# Shaping a minibinder for a nuclear transport factor 2 family protein

How can a small helical protein cover oily side chains while satisfying the charges and backbone groups among them? That is the problem posed by this site on a nuclear transport factor 2 family protein from unclassified Roseateles. All structures and outcomes here are computed predictions, unverified by measurement.

Target sequence: MLSNIGSVAVVKRYLDRLEASDVEGIVALFTEDAQVVSPFLGHMSPRPFFEKVRDASGQSRIEVLDILLSAQGASRAMAYFVYHWQLRDGTEVRFDCVDVFDFNEQGRIQRMTIVYDTHPVRALVGYKYA

Starting 64-residue binder: MSKEQKEILERIKKTLNEAAEKGILSGFQVNAYSALFIQAPLFSADELEEWHKRIKDHIKELEQ

The two are predicted to dock like this:
Amino acid sequence: MLSNIGSVAVVKRYLDRLEASDVEGIVALFTEDAQVVSPFLGHMSPRPFFEKVRDASGQSRIEVLDILLSAQGASRAMAYFVYHWQLRDGTEVRFDCVDVFDFNEQGRIQRMTIVYDTHPVRALVGYKYA
Amino acid sequence: MSKEQKEILERIKKTLNEAAEKGILSGFQVNAYSALFIQAPLFSADELEEWHKRIKDHIKELEQ
């Protein structure tokens, strides 16, 4: 990775643009062949993925907890944040999220892997697991 | 979410809980589907129906 400072700046820019629902600005951070990886949408190109996010969203807020770097020096960073997701109908959903960013040689995002903390939402499924 | 999306999610929830009550799905397997409920607003109603079908097919395979 060319610069840890550059990676942090890209992650901060991504989170700002996500909060603003700026799909074009988000997509510009990714390579042409990039993938967003998530548990139930699988592998998707960034544009259709972030169009789905925009289309489902009202005004959301991102609470950044930390931005983390690779201890091994890989071209990778992680955003640890709380997503205060307001849906288009005004419903609010809150969850903790980790996005893992893998960068190419030019510092553009080649892959973003989304990891959710599901523990707070298990009750919504209705199963009583103790 | 639309009314239709919410109704499909309630049916998915019922399907998962019934399978867990019967011992077909473990609690771990039901908890793994929690991420679908986080991502649900990103799915159209048709896409949620397709996931419901996939879940039902998986449950049928486990009943074998």

Each round mutates the incumbent, the best binder so far, and is judged against it.

## Round 1: M1V and I38T

Binder M1 makes a backbone hydrogen bond to target D89; binder I38, in helix 2, contacts target F95, Y116, T118 and V121. Is the predicted effect on affinity enhancing, neutral or detrimental?

Result: Strongly detrimental. No reliable complex emerges. Polar threonine may suit that oily patch poorly, though M1V could contribute.

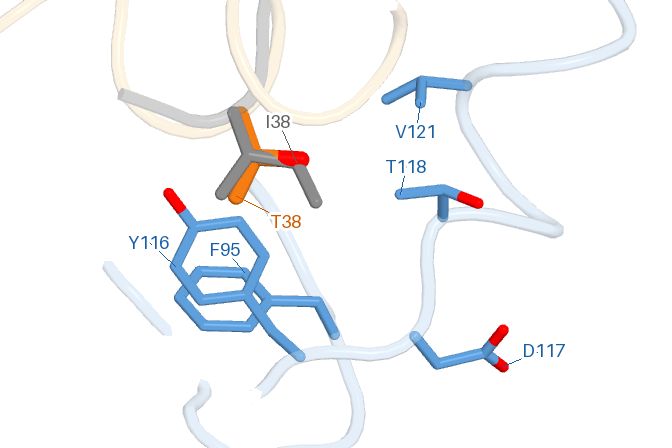
I38T beside target F95, Y116 and V121, with the old side chain gray, the new orange and target residues blue. In every panel, a dashed line is a polar contact in that particular model; some don't hold up in repeat predictions, and the text doesn't count them.

## Round 2: Q39N and L42V

In helix 2, binder Q39 hydrogen-bonds to target S38, Y116 and the F40 and L41 backbone. Binder L42 nestles among target L41, F49, K52, V53 and W85. Would the modelled complex become more or less stable?

Result: Far less stable, with no dependable binding mode. Both side chains shorten, so either may fall short of its partners.

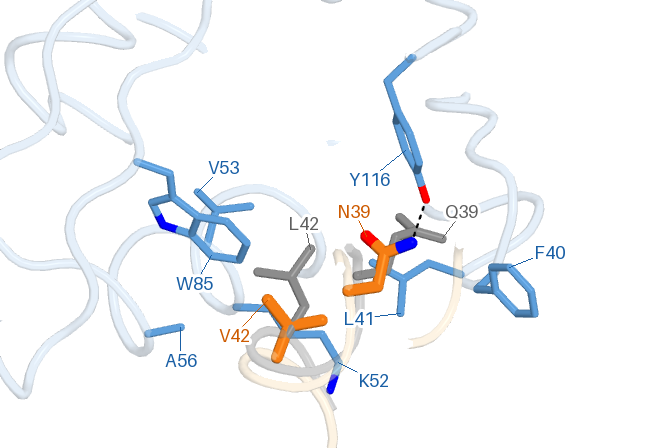
Q39N and L42V with target F40, L41, W85 and Y116.

## Round 3: A35G

Binder A35, in helix 2, rests against target P39 and F40. Would predicted binding suffer?

Result: No, it improves, and A35G joins the incumbent. G35 makes a backbone hydrogen bond to target Y116, perhaps because losing the methyl allows a closer approach. Binder Q39 gives up its bond to that tyrosine, while binder Y33 and L42 lose target F40 and F49, respectively.

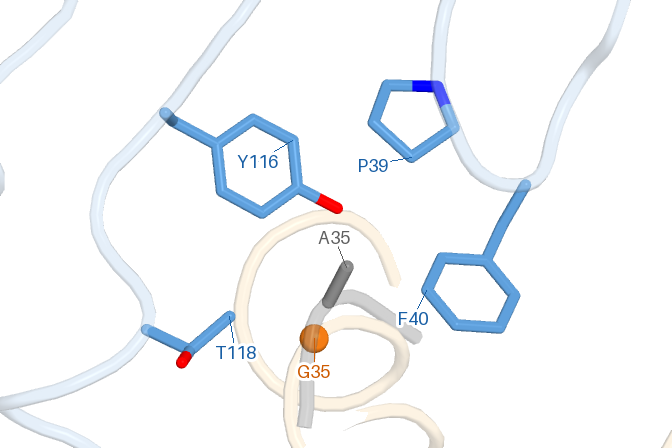
A35G with target P39, F40 and Y116.

## Round 4: K13H and F37T

Binder K13, in helix 1, hydrogen-bonds to the backbone of target L124; binder F37, in helix 2, covers target V121 and V125. True or false: this pair strengthens predicted binding.

Result: False; it gets much weaker, with no trustworthy placement. Lost lysine reach or lost hydrophobic cover could be responsible.

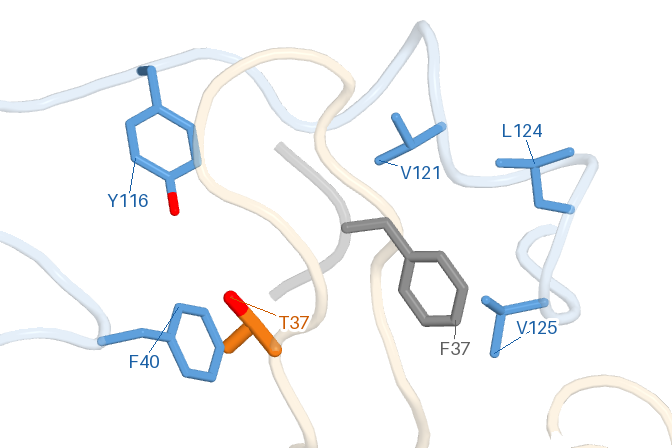
F37T overlaid on the earlier pose, near target V121 and V125.

## Round 5: F43W and E47W

Binder loop residue F43 touches target F40 and L41; binder E47, in helix 3, forms a salt bridge with target K52. Do these mutations improve or worsen predicted binding?

Result: They worsen it greatly, leaving no convincing complex. Two tryptophans may crowd this edge, and the charge pair is forfeited.

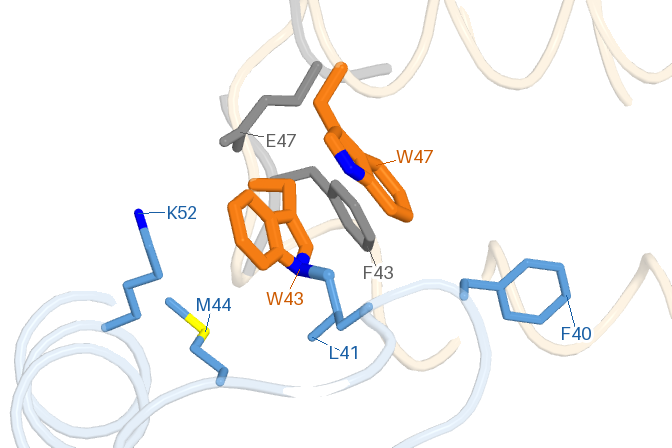
F43W and E47W with target F40, L41 and K52.

## Round 6: L36I and W51L

Binder L36 (helix 2) and W51 (helix 3) both contact target F40, and W51 hydrogen-bonds to its backbone. True or false: this variant is predicted to bind less tightly than the incumbent.

Result: True. I36 keeps its contact, but L51 only grazes target F40. Leucine lacks the indole hydrogen-bond donor, a plausible but unisolated cause.

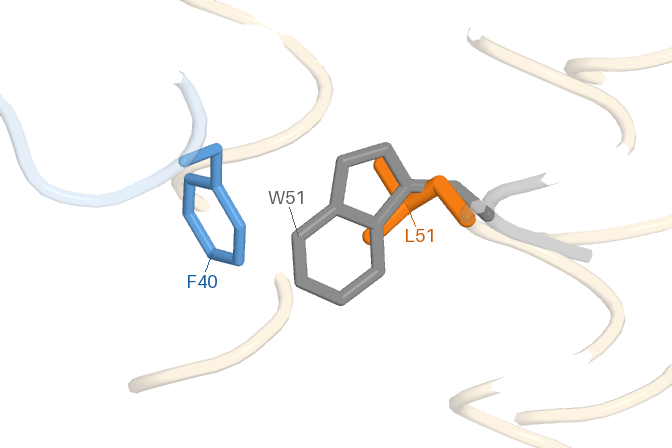
W51L beside target F40.

## Round 7: A32I and F37W

In helix 2, binder A32 skims target F40, and binder F37 lies on target V121 and V125. How would you classify the predicted effect on affinity?

Result: Enhancing; both mutations carry forward. I32 remains marginal, while W37 may cover the same valines more fully. Binder E21 gains a salt bridge to target K128, and binder N31 a hydrogen bond to the backbone of target Y129. Neither mutation earns sole credit.

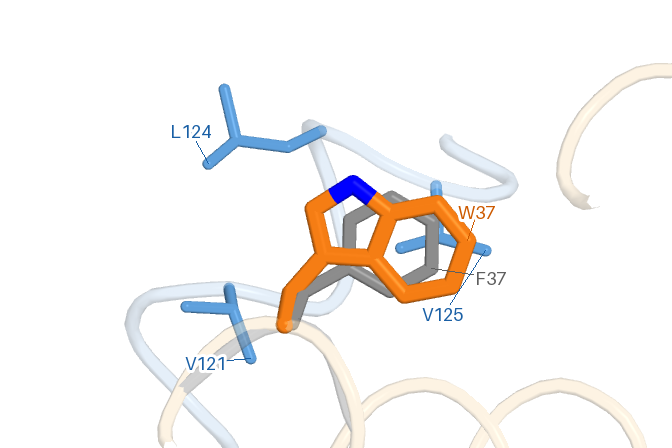
F37W with target V121, L124 and V125.

## Round 8: L36F

Binder L36 leans on target F40. Would phenylalanine make the modelled complex more or less stable?

Result: Much less stable. The binder finds no reliable position, suggesting that the larger, rigid ring does not fit here.

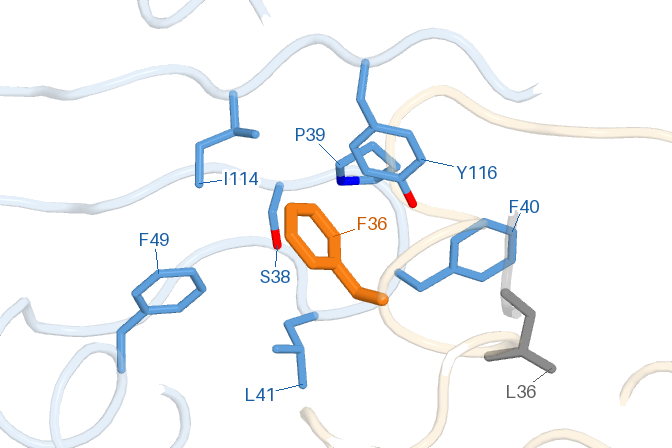
L36F overlaid on the earlier pose, near target P39, F40 and Y116.

## Round 9: S34F and G35I

In helix 2, binder S34 contacts target R122 and V125, and binder G35 hydrogen-bonds to target Y116. Would predicted binding suffer?

Result: Yes, severely. F34 adds target Y127, and I35 touches target P39, F40, Y116 and T118, but the glycine's hydrogen bond disappears. So do those from binder K13, N17 and N31 to the target backbone. Added bulk may wedge the partners apart.

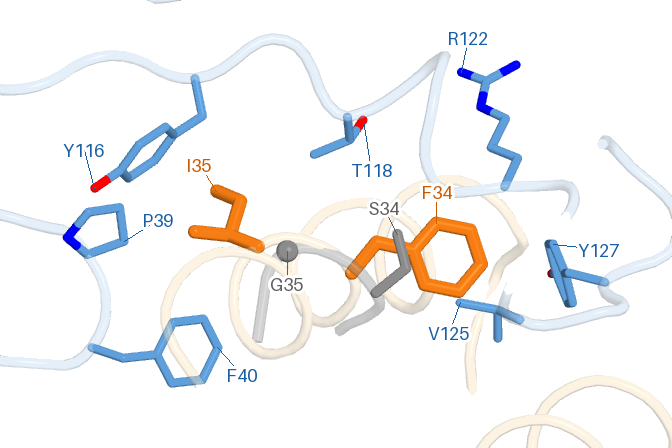
S34F and G35I with target F40, Y116, R122 and Y127.

## Round 10: K13G and I38L

Binder K13 bonds to the backbone of target L124 and touches V125; binder I38 sits against target F95, Y116 and V121. True or false: these mutations strengthen predicted binding.

Result: False; it weakens. L38 keeps the same partners, while G13 loses the hydrogen bond and binder E21 its salt bridge. Glycine may also loosen helix 1, though leucine's different shape could matter too.

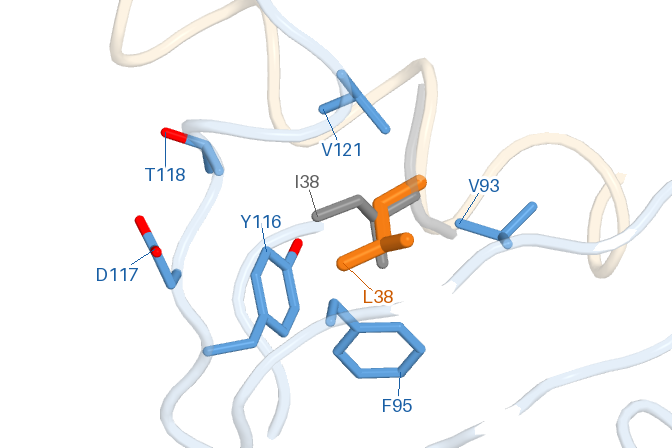
I38L with target F95, Y116 and V121.

## Round 11: S34Y

Binder S34 lies beside target R122 and V125. Does tyrosine improve or worsen predicted binding?

Result: It worsens it. Y34 adds target G126, but binder K13 and N17 lose their bonds to the target backbone, as in round 9. An aromatic ring here probably disturbs the seating of helix 1.

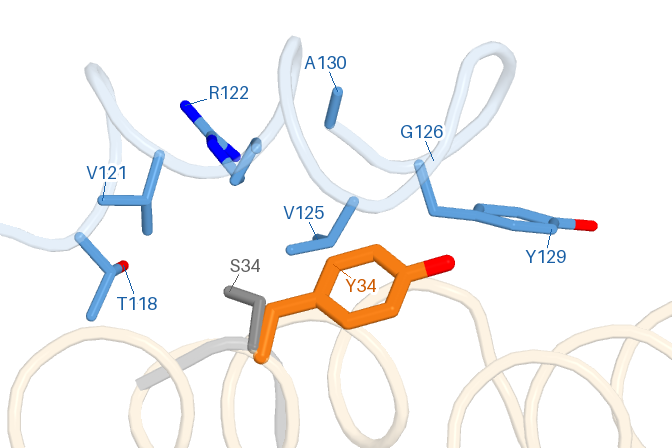
S34Y with target R122, V125 and G126.

## Round 12: L36I and L42I

Binder L36 touches target F40; binder L42 contacts the cluster around target F49, V53 and W85. True or false: this variant is expected to bind less tightly.

Result: True, by a wide margin, with no credible docking. Both changes tried at position 42 branch next to the backbone, which may fit poorly, but neither is tested alone.

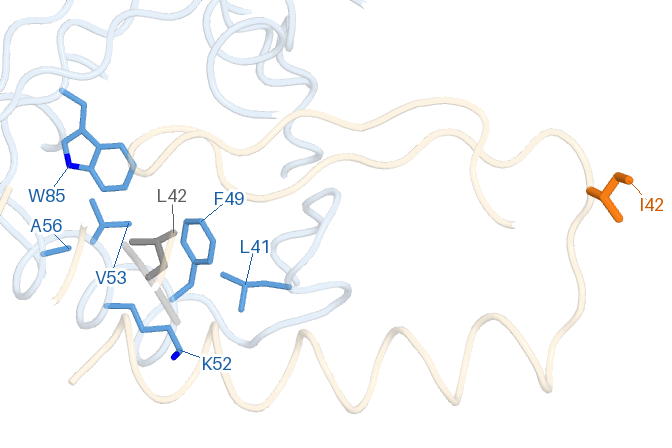
L42I overlaid on the earlier pose, near target F49, V53 and W85.

## Round 13: K6A and E21I

In helix 1, binder K6 and E21 form salt bridges with target D89 and K128, respectively. Is the computed effect on affinity enhancing, neutral or detrimental?

Result: Detrimental. Neither replacement keeps a lasting target contact, suggesting that at least one charge pair is useful.

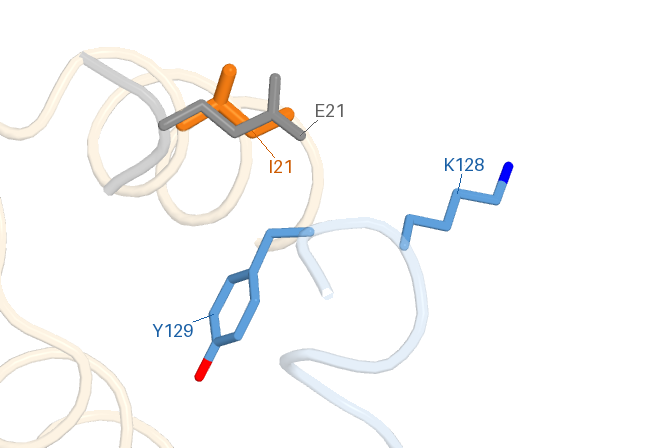
E21I with target K128 and Y129.

## Round 14: N17I and F43M

Binder N17, in helix 1, hydrogen-bonds to the backbone of target V125; binder F43 meets target F40 and L41. Would the modelled complex gain or lose stability?

Result: It gains stability, and both mutations are kept. I17 merely brushes target V125 and G126, M43 retains the ring's partners, and binder Q39 gains packing against target L41. Flexible methionine may fit better, but with hydrogen bonds lost at binder positions 17 and 31, the contacts do not clearly explain the gain.

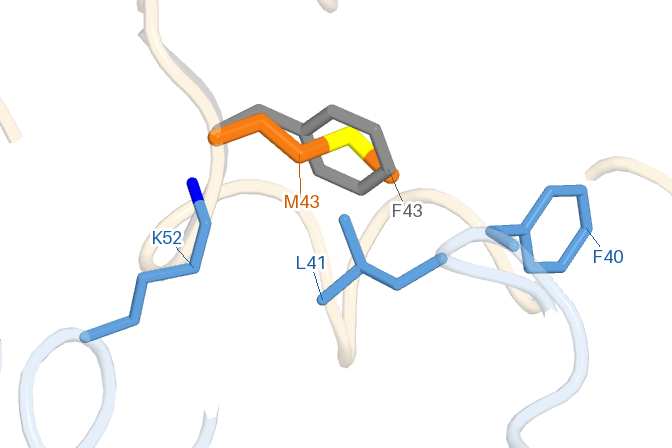
F43M with target F40, L41 and K52.

## Round 15: F28A

Binder F28, in helix 2, has no persistent target contact. Would predicted binding suffer without its ring?

Result: Yes. A28 also stays clear of the target, yet binder Q39 trades its contacts with target L41 for a hydrogen bond to target Y116. The effect may pass indirectly through the binder's fold.

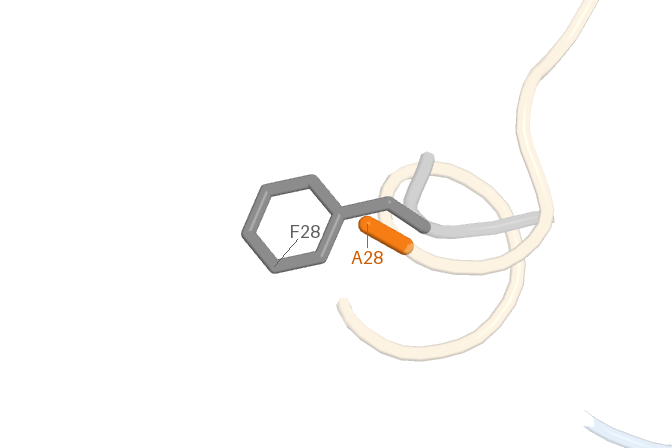
F28A, with no target residue close enough to draw.

## Round 16: M1F

Binder M1, at the chain's start, bonds through its backbone to target D89. True or false: phenylalanine strengthens predicted binding.

Result: False; it becomes far weaker, with no reliable arrangement. A backbone contact alone does not explain such sensitivity to the side chain.

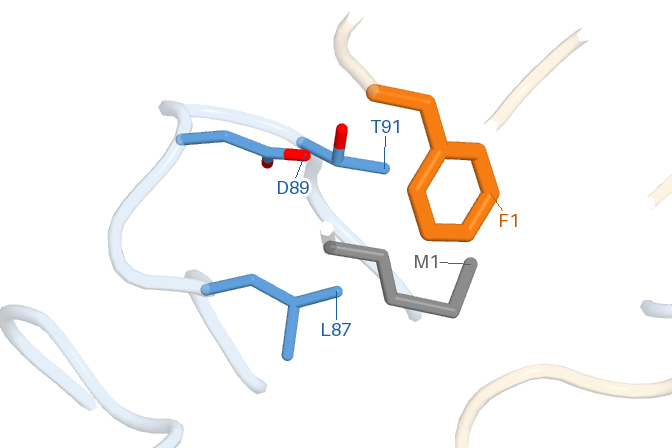
M1F overlaid on the earlier pose, near target L87, D89 and T91.

## Round 17: M1N and I38M

Binder M1 engages target D89, while binder I38 meets target F95, Y116 and V121. Does this pair improve or worsen predicted binding?

Result: It worsens it. M38 keeps those partners, but binder N1 and K6 both lose target D89. A loosened amino terminus may be responsible, though I38M cannot be excluded.

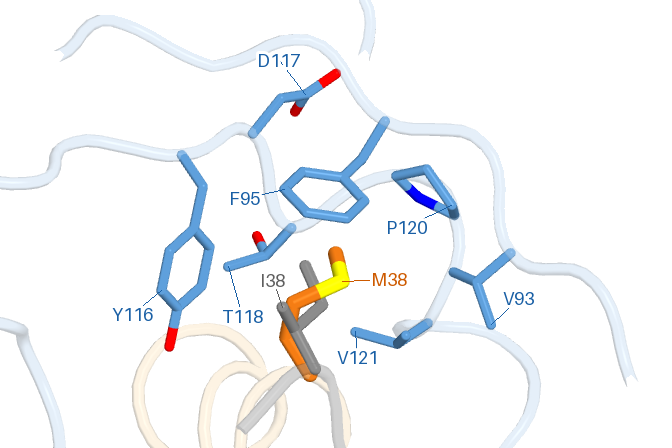
I38M with target F95, Y116 and V121.

## The design with N17I, A32I, A35G, F37W and F43M

The round 14 incumbent is best overall, and is predicted to be far better than the start.

Final sequence: MSKEQKEILERIKKTLIEAAEKGILSGFQVNIYSGLWIQAPLMSADELEEWHKRIKDHIKELEQ

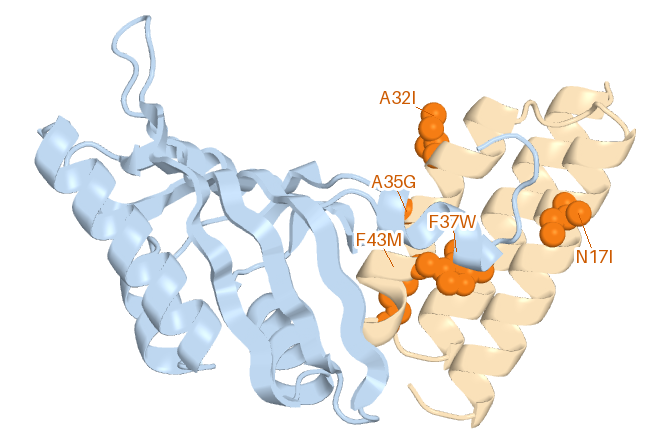
The final complex, with the target pale blue, the binder pale orange and changed side chains as orange spheres.

## What this target wants

The predictions favor a hydrophobic face on binder helix 2: L36 against target F40, W37 over target V121, L124 and V125, I38 against target F95 and Y116, P41 on target W85 and L87, and L42 among target F49, V53 and W85. Methionine is accommodated at binder position 43. Small residues suit binder positions 34 and 35, with glycine at 35 the only gain isolated by a single mutation.

The favored polar contacts run from binder Q39 to target S38, and from binder Q39, W51 and K13 to the target backbone. Binder M1 and K6 hold target D89, and binder E47 pairs with target K52.

The predictions disfavor aromatic rings at binder positions 1, 34 and 36, and trimming binder F28. Paired mutations also argue, less conclusively, against shortening binder Q39, replacing binder I38, L42 or W51, and removing salt bridges.